# Tuning a minibinder against a Deinococcus chromosome segregation ATPase

Target, possibly one domain of the ATPase: MDEAELRELIEALYKASTDNKRLLAAQLEGDSSELLEAYVKALQKCFDPKKSELKVAPVRKALQNYLRVASPLEALQAKIRYVRTALAYWDKVAYWTEQHDTALGNMFEEITQGTLQYTEHQDLLESVHKLGQEFIAQEKKYGYFGWQVEIYRSFEDKLDVNT

Starting binder: GPPEVRVSRNEKGNAVVRYGGFIMVIPVDADREFLELQGEHLADIIKDREALEEALEELLNYLSEEHVEIIREAVEERVRRR

Computed backbone of the complex, before any changes:
């Protein structure tokens, strides 16, 4: 089935019933926007420096839901937002849980490995470099992010080989 | 029983408090506002009074008496408001 035939099929399904119109609109347009908004709200709750609710699971679930509809680049940007938000929180409070440590390191590793598939995407590279520099600065300040600094140094080495 | 509190010094000389899966870093050169914030967080994390007192006593091994007193005052104020 070529693209034109696929478009015609989708249009026919859209016209066939009000239920089909509603399902397609929600799934292609509303679900993506609502899923991203839910994820952003979960991030804000997880990393709110004025509250002591320290649970990773709700934000991981919200991220997983968004990733079902996200493009590969959108997925990397959502993960970058996670790490950026967590680092901003840590800079203010310097406490969380072992689950936060594990999630942060795993997330940053996913970001660096995924970004190696997009080395010509300068904005993405710049975002990852900014995160790496922040990990270096905070490791120097607190003595805490050695794992993430190692992930970043490995990423830099692989970039040099690939360029 | 409740988890054991652990306080140690990391490679940069900062205090690290561990309790029940929570981790907190307190820099030796933290300002008053940061120390007060961490005192509030300790009171929120460590509900067991004996463990909370142990954490404060152990922190004397890693922080100045002045800094620990700031933390203690914040802890006591937070506990009072609970």
């Amino acid at each position: 089935m070529d693209e034109a035939e696929l478009r015609e099929l989708i249009e026919a399904l859209y016209k066939a019933s009000t239920d089909n119109k509603r399902l397609l609109a929600a799934q292609l347009e509303g679900d993506s926007s609502e899923l991203l908004e839910a994820y952003v709200k979960a991030l804000q709750k997880c990393f709110d420096p004025k509250k002591s609710e320290l649970k990773v699971a709700p934000v991981r679930k919200a991220l997983q839901n968004y990733l079902r509809v996200a493009s590969p680049l959108e997925a990397l940007q959502a993960k970058i937002r996670y790490v950026r938000t967590a680092l901003a929180y840590w800079d203010k409070v310097a406490y969380w849980t072992e689950q936060h440590d594990t999630a942060l390191g795993n997330m940053f590793e996913e970001i660096t490995q995924g970004t190696l598939q997009y080395t010509e995407h300068q904005d993405l590279l710049e975002s990852v470099h900014k995160l790496g520099q922040e990990f270096i600065a905070q490791e120097k300040k607190y003595g805490y992010f050695g794992w993430q600094v190692e992930i970043y140094r490995s990423f830099e080495d692989k970039l040099d080989v690939n360029t | 029983g409740p988890p054991e509190v652990r306080v140690s010094r990391n490679e940069k000389g900062n205090a690290v408090v561990r309790y029940g899966g929570f981790i907190m870093v307190i820099p030796v050169d933290a300002d008053r506002e940061f120390l007060e914030l961490q005192g509030e967080h300790l009171a929120d994390i460590i509900k067991d009074r004996e463990a909370l007192e142990e954490a404060l006593e152990e922190l004397l091994n890693y922080l100045s008496e002045e800094h620990v007193e700031i933390i203690r005052e914040a802890v006591e104020e937070r506990v009072r408001r609970r």

The site centres on a target strand, Tyr95 to Thr97, flanked by Trp90, Val93, Glu98, Tyr142 and Tyr144. The binder lays its third strand alongside, with Gly21, Ile23 and Val25 making backbone hydrogen bonds to target Glu98, Trp96 and Ala94, respectively. Its first helix covers target Val93 and Tyr95.

All structures and binding outcomes here come from computation, not experiment. Each round modifies the reference, meaning the best design so far.

## Round 1: positions 23, 38 and 41

Changing binder isoleucine 23 to tyrosine, glutamine 38 to phenylalanine and histidine 41 to phenylalanine is predicted to be severely damaging. Previously, Ile23 lay against target Glu98 and Tyr144, Gln38 bonded to the target's Val93 backbone, and His41 covered Val93 and Tyr95. The variant cannot be placed reliably, so no single substitution can be blamed.

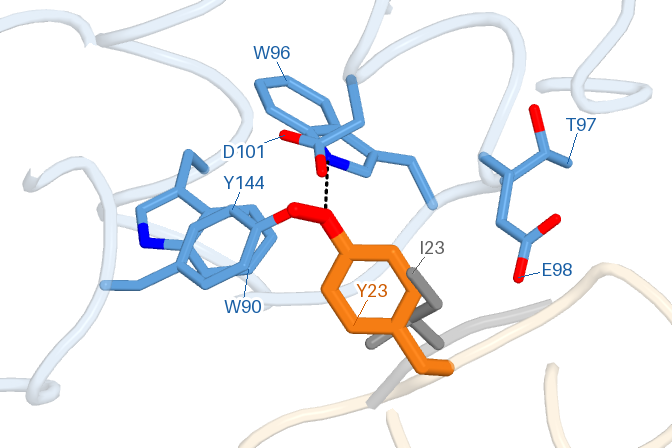
Isoleucine 23 to tyrosine near target Trp96, Glu98 and Tyr144, with the old side chain gray, the new orange and target residues blue. The close-ups each come from a single predicted structure, whose polar contacts are dashed; a bond that most other predictions lack is treated as absent in the text.

## Round 2: positions 22 and 23

Phenylalanine 22 to tyrosine with isoleucine 23 to phenylalanine is predicted to be neutral. Binder position 22 trades target Leu54 for Tyr95. Binder Phe23 keeps its backbone bond and reaches target Trp90, Thr97 and Asp101 while leaving Glu98. Broader contact brings no evident gain, and the reference stands.

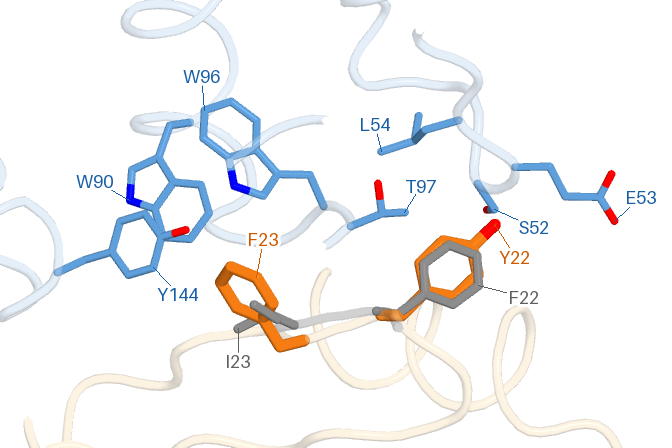
Phenylalanine 22 to tyrosine and isoleucine 23 to phenylalanine, near target Leu54, Trp90 and Thr97.

## Round 3: position 38

Glutamine 38 to phenylalanine alone is expected to reduce affinity. The hydrogen bond to the target's Val93 backbone disappears, and the ring finds no lasting partner, although binder Phe34 gains contact with target Ala94. Losing the polar amide probably contributes.

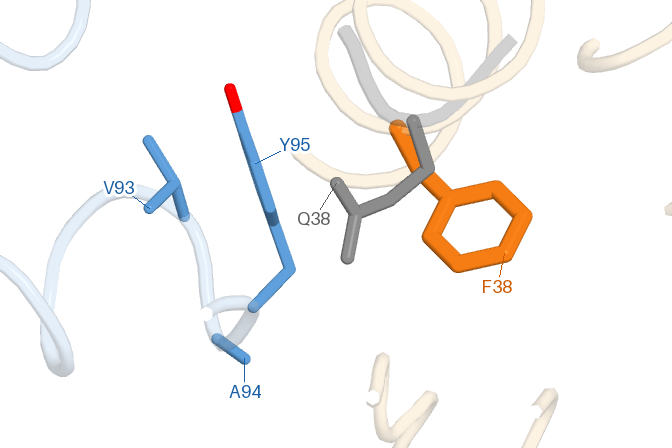
Glutamine 38 to phenylalanine beside target Val93, Ala94 and Tyr95.

## Round 4: positions 12, 24 and 41

With lysine 12 to aspartate, methionine 24 to leucine and histidine 41 to leucine, the modelled interface deteriorates sharply. Binder Lys12 had touched target Lys140 and Gly143, while the other two met target Tyr95. No dependable arrangement emerges, leaving the cause unresolved.

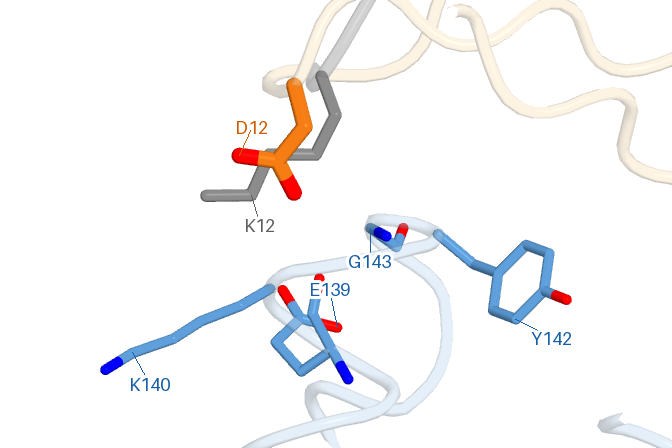
Lysine 12 to aspartate near target Glu139, Lys140 and Gly143.

## Round 5: positions 25 and 32

Valine 25 to proline with arginine 32 to lysine is predicted to destabilize the complex greatly. Binder position 25 keeps target Trp90 but loses Tyr142, Tyr144 and the Ala94 backbone bond, and the first helix loses much of its hold on target Val93. Position 32 has no stable contact either way. Proline, lacking the backbone NH used in strand pairing, is the likelier cause, though it is not tested alone.

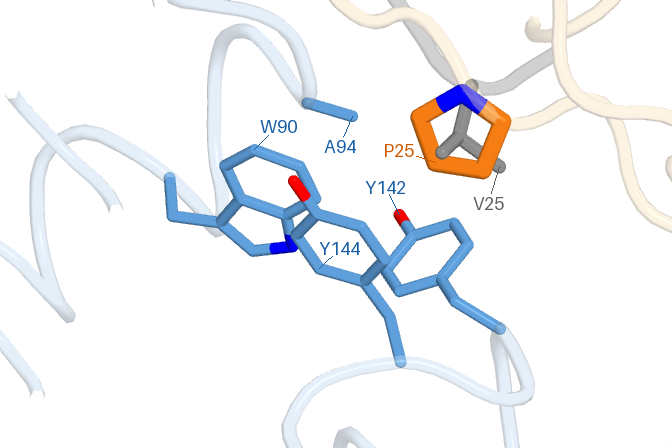
Valine 25 to proline among target Trp90, Ala94, Tyr142 and Tyr144.

## Round 6: positions 21, 34 and 41

Together, glycine 21 to aspartate, phenylalanine 34 to lysine and histidine 41 to isoleucine are expected to enhance affinity. Where binder Phe34 rested on target Val93, Lys34 hydrogen-bonds to target Tyr142 and the backbones of Asp91 and Lys92. Its amine plausibly suits carbonyls exposed at that helix's end.

Binder Asp21 keeps its backbone bond and adds contacts with target Thr97 and Glu98, despite the latter's like charge. Binder Ile41 covers the same residues as histidine did. Credit cannot be divided, and all three enter the reference.

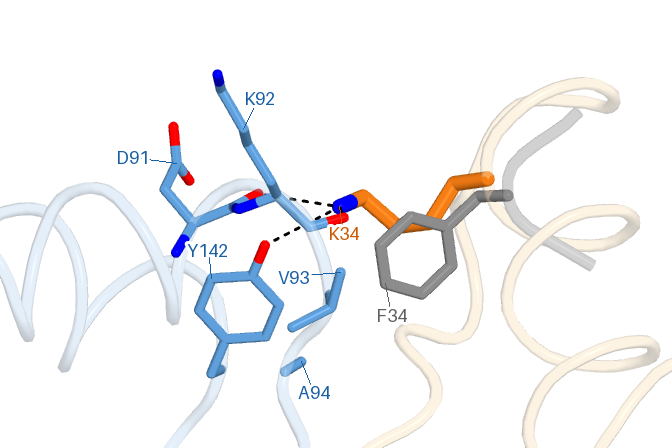
Phenylalanine 34 to lysine near target Asp91, Lys92 and Tyr142.

## Round 7: positions 25 and 38

Valine 25 to glutamate with glutamine 38 to phenylalanine is predicted to be highly deleterious. No trustworthy complex results. Binder Val25 sat among target aromatic rings, where burying a charge is probably costly, and Phe38 was already unfavorable alone.

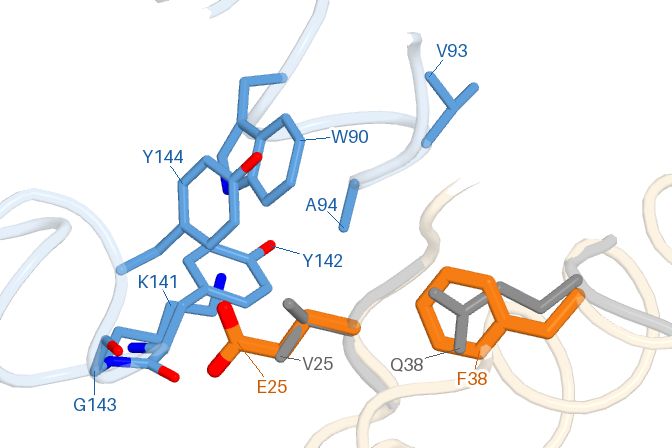
Valine 25 to glutamate and glutamine 38 to phenylalanine, overlaid on the earlier design's pose, near target Trp90, Val93 and Tyr142.

## Round 8: positions 23, 34 and 41

Combining isoleucine 23 to lysine, lysine 34 to asparagine and isoleucine 41 to valine is expected to reduce affinity substantially. Binder Lys23 gains salt bridges to target Glu98 and Asp101. However, binder Asn34 loses lysine's hydrogen bonds and only grazes target Lys92, while binder Val41 loses target Val93. The shortened helix side chains may cost more than the salt bridges return.

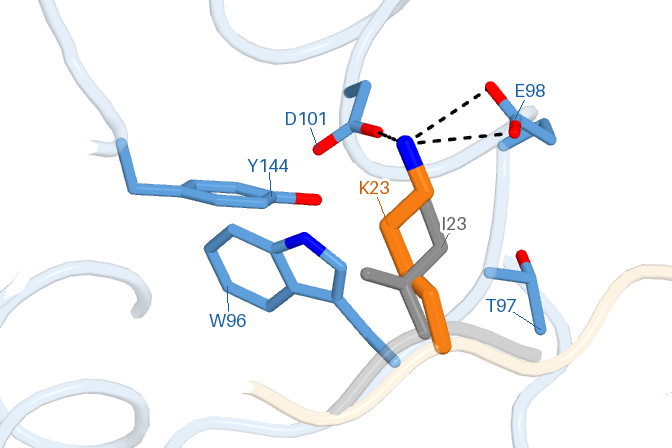
Isoleucine 23 to lysine near target Glu98, Asp101 and Tyr144.

## Round 9: position 21

Aspartate 21 to tyrosine is predicted to be damaging. This binder loop residue retains its backbone pairing with target Glu98 and its contact with Thr97, but loses the additional hydrogen bond and packing at Glu98. Those interactions apparently outweigh aspartate's charge repulsion.

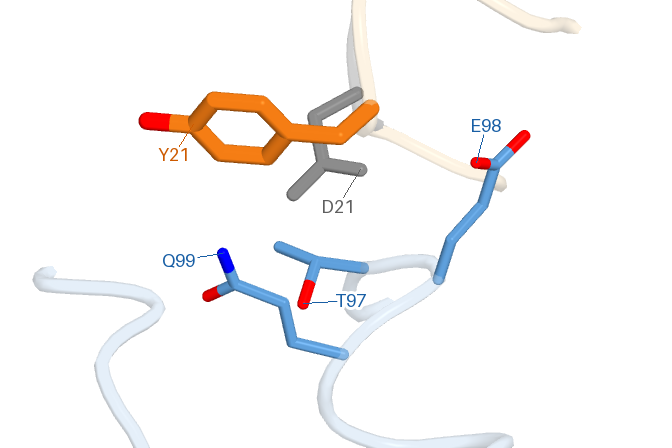
Aspartate 21 to tyrosine beside target Thr97, Glu98 and Gln99.

## Round 10: position 38

On changing glutamine 38 to arginine, the modelled interface deteriorates markedly. Arginine still bonds to the target's Val93 backbone, but binder Lys34, one helical turn away, loses its bonds to target Asp91, Lys92 and Tyr142. A bulky positive neighbour may displace it.

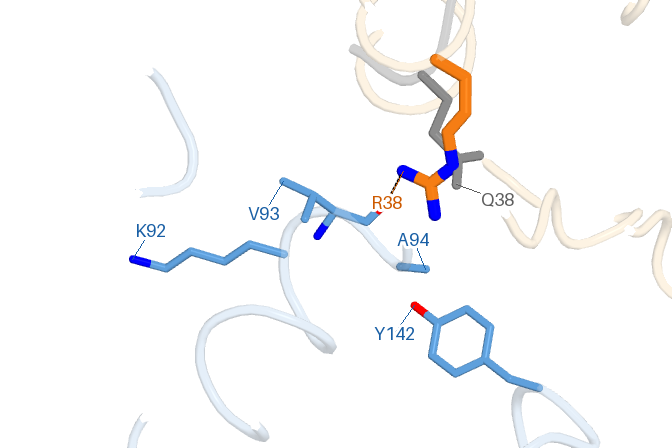
Glutamine 38 to arginine near target Lys92, Val93 and Tyr142.

## Round 11: position 22

Phenylalanine 22 to histidine is predicted to be beneficial. In the reference, this strand residue only brushes target Leu54, Trp96 and Thr97. Histidine both rests against and hydrogen-bonds to target Tyr95, suggesting that a small polar ring fits better. Some contacts fade elsewhere, including binder Val25 with target Tyr144, yet His22 joins the reference.

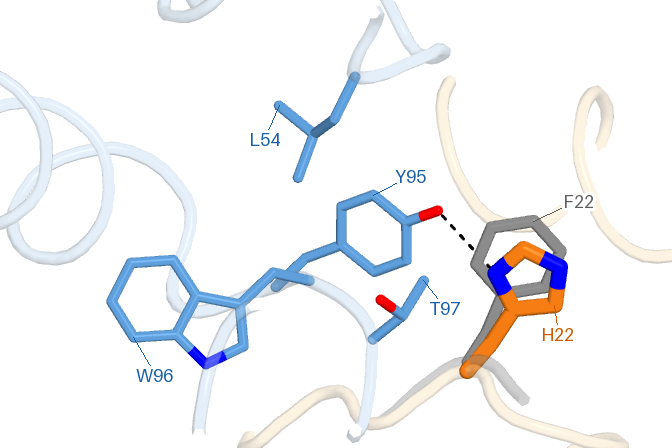
Phenylalanine 22 to histidine near target Leu54, Tyr95 and Thr97.

## Round 12: position 34

Lysine 34 to valine is predicted to destabilize the complex. The hydrogen bonds to target Asp91, Lys92 and Tyr142 vanish, and the short, nonpolar side chain offers no replacement. This isolated substitution supports a contribution from the lysine itself.

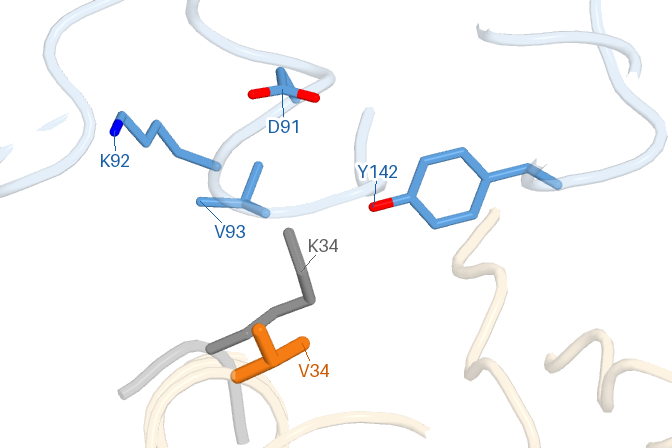
Lysine 34 to valine beside target Asp91, Lys92 and Tyr142.

## Round 13: position 34

Lysine 34 to aspartate is expected to reduce affinity sharply. The same bonds disappear, and regained contacts with target Tyr142 and Tyr144 elsewhere do not compensate. Aspartate may fare worse than valine because its negative charge lies near target Asp91 and backbone carbonyls.

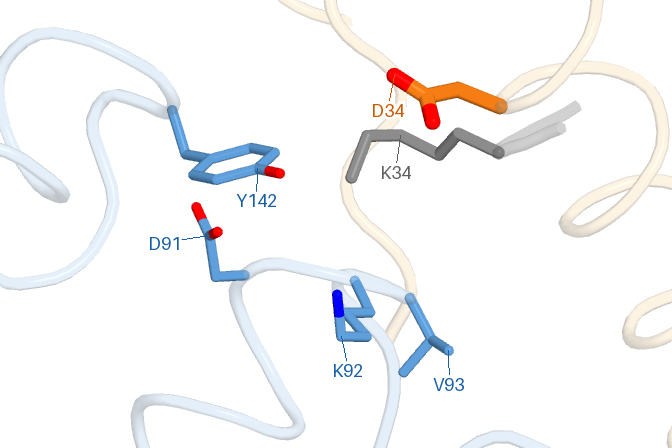
Lysine 34 to aspartate beside target Asp91, Lys92 and Tyr142.

## Round 14: position 37

Leucine 37 to glycine is predicted to be tolerated, with no clear change. The binder helix gives up a contact with target Val93, while binder Asn14 regains a bond to the target's Tyr142 backbone. The leucine seems dispensable, but stays in the reference.

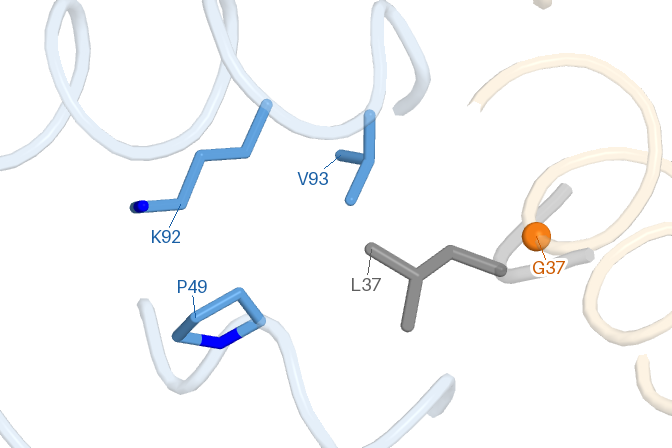
Leucine 37 to glycine near target Pro49, Lys92 and Val93.

## Round 15: positions 27 and 65

With proline 27 to leucine and glutamate 65 to proline, the modelled interface improves. In its binder loop, Pro27 touched target Tyr142, whereas Leu27 also reaches Lys141. Binder Asp21 adds a bond to the target's Gln99 backbone. Position 65, in the binder's third helix, has no persistent target contact before or after. Leucine's reach is a plausible explanation, but neither substitution is isolated. Both are kept.

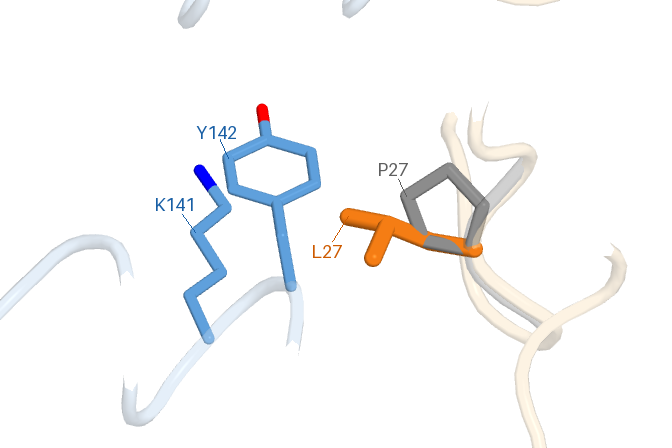
Proline 27 to leucine beside target Lys141 and Tyr142.

## What this target wants

The best design combines rounds 6, 11 and 15 and is predicted to bind far better than the start.

Final binder: GPPEVRVSRNEKGNAVVRYGDHIMVILVDADREKLELQGEILADIIKDREALEEALEELLNYLSPEHVEIIREAVEERVRRR

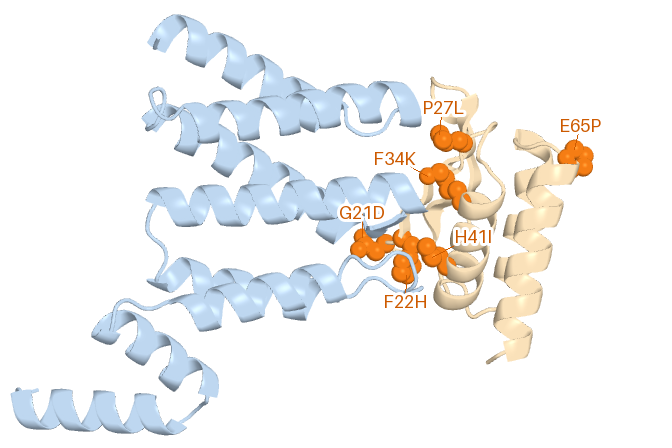
The final complex, with the target pale blue, the binder pale orange and side chains that differ from the start as orange spheres.

The predictions favor unbroken backbone pairing from binder positions 21, 23 and 25 to target Glu98, Trp96 and Ala94. Along that stretch, they prefer aspartate at 21, histidine at 22 for target Tyr95, and hydrophobic side chains at 23 and 25.

On the binder helix, they favor lysine at 34 and glutamine at 38, both donating hydrogen bonds to the target backbone. Hydrophobic Ile41 and Leu27 on the binder also appear suitable, although each arrives with other substitutions.

The predictions argue against short or acidic residues at 34, phenylalanine or arginine at 38, and tyrosine at 21. On evidence from combined substitutions, they also disfavor proline or glutamate at 25.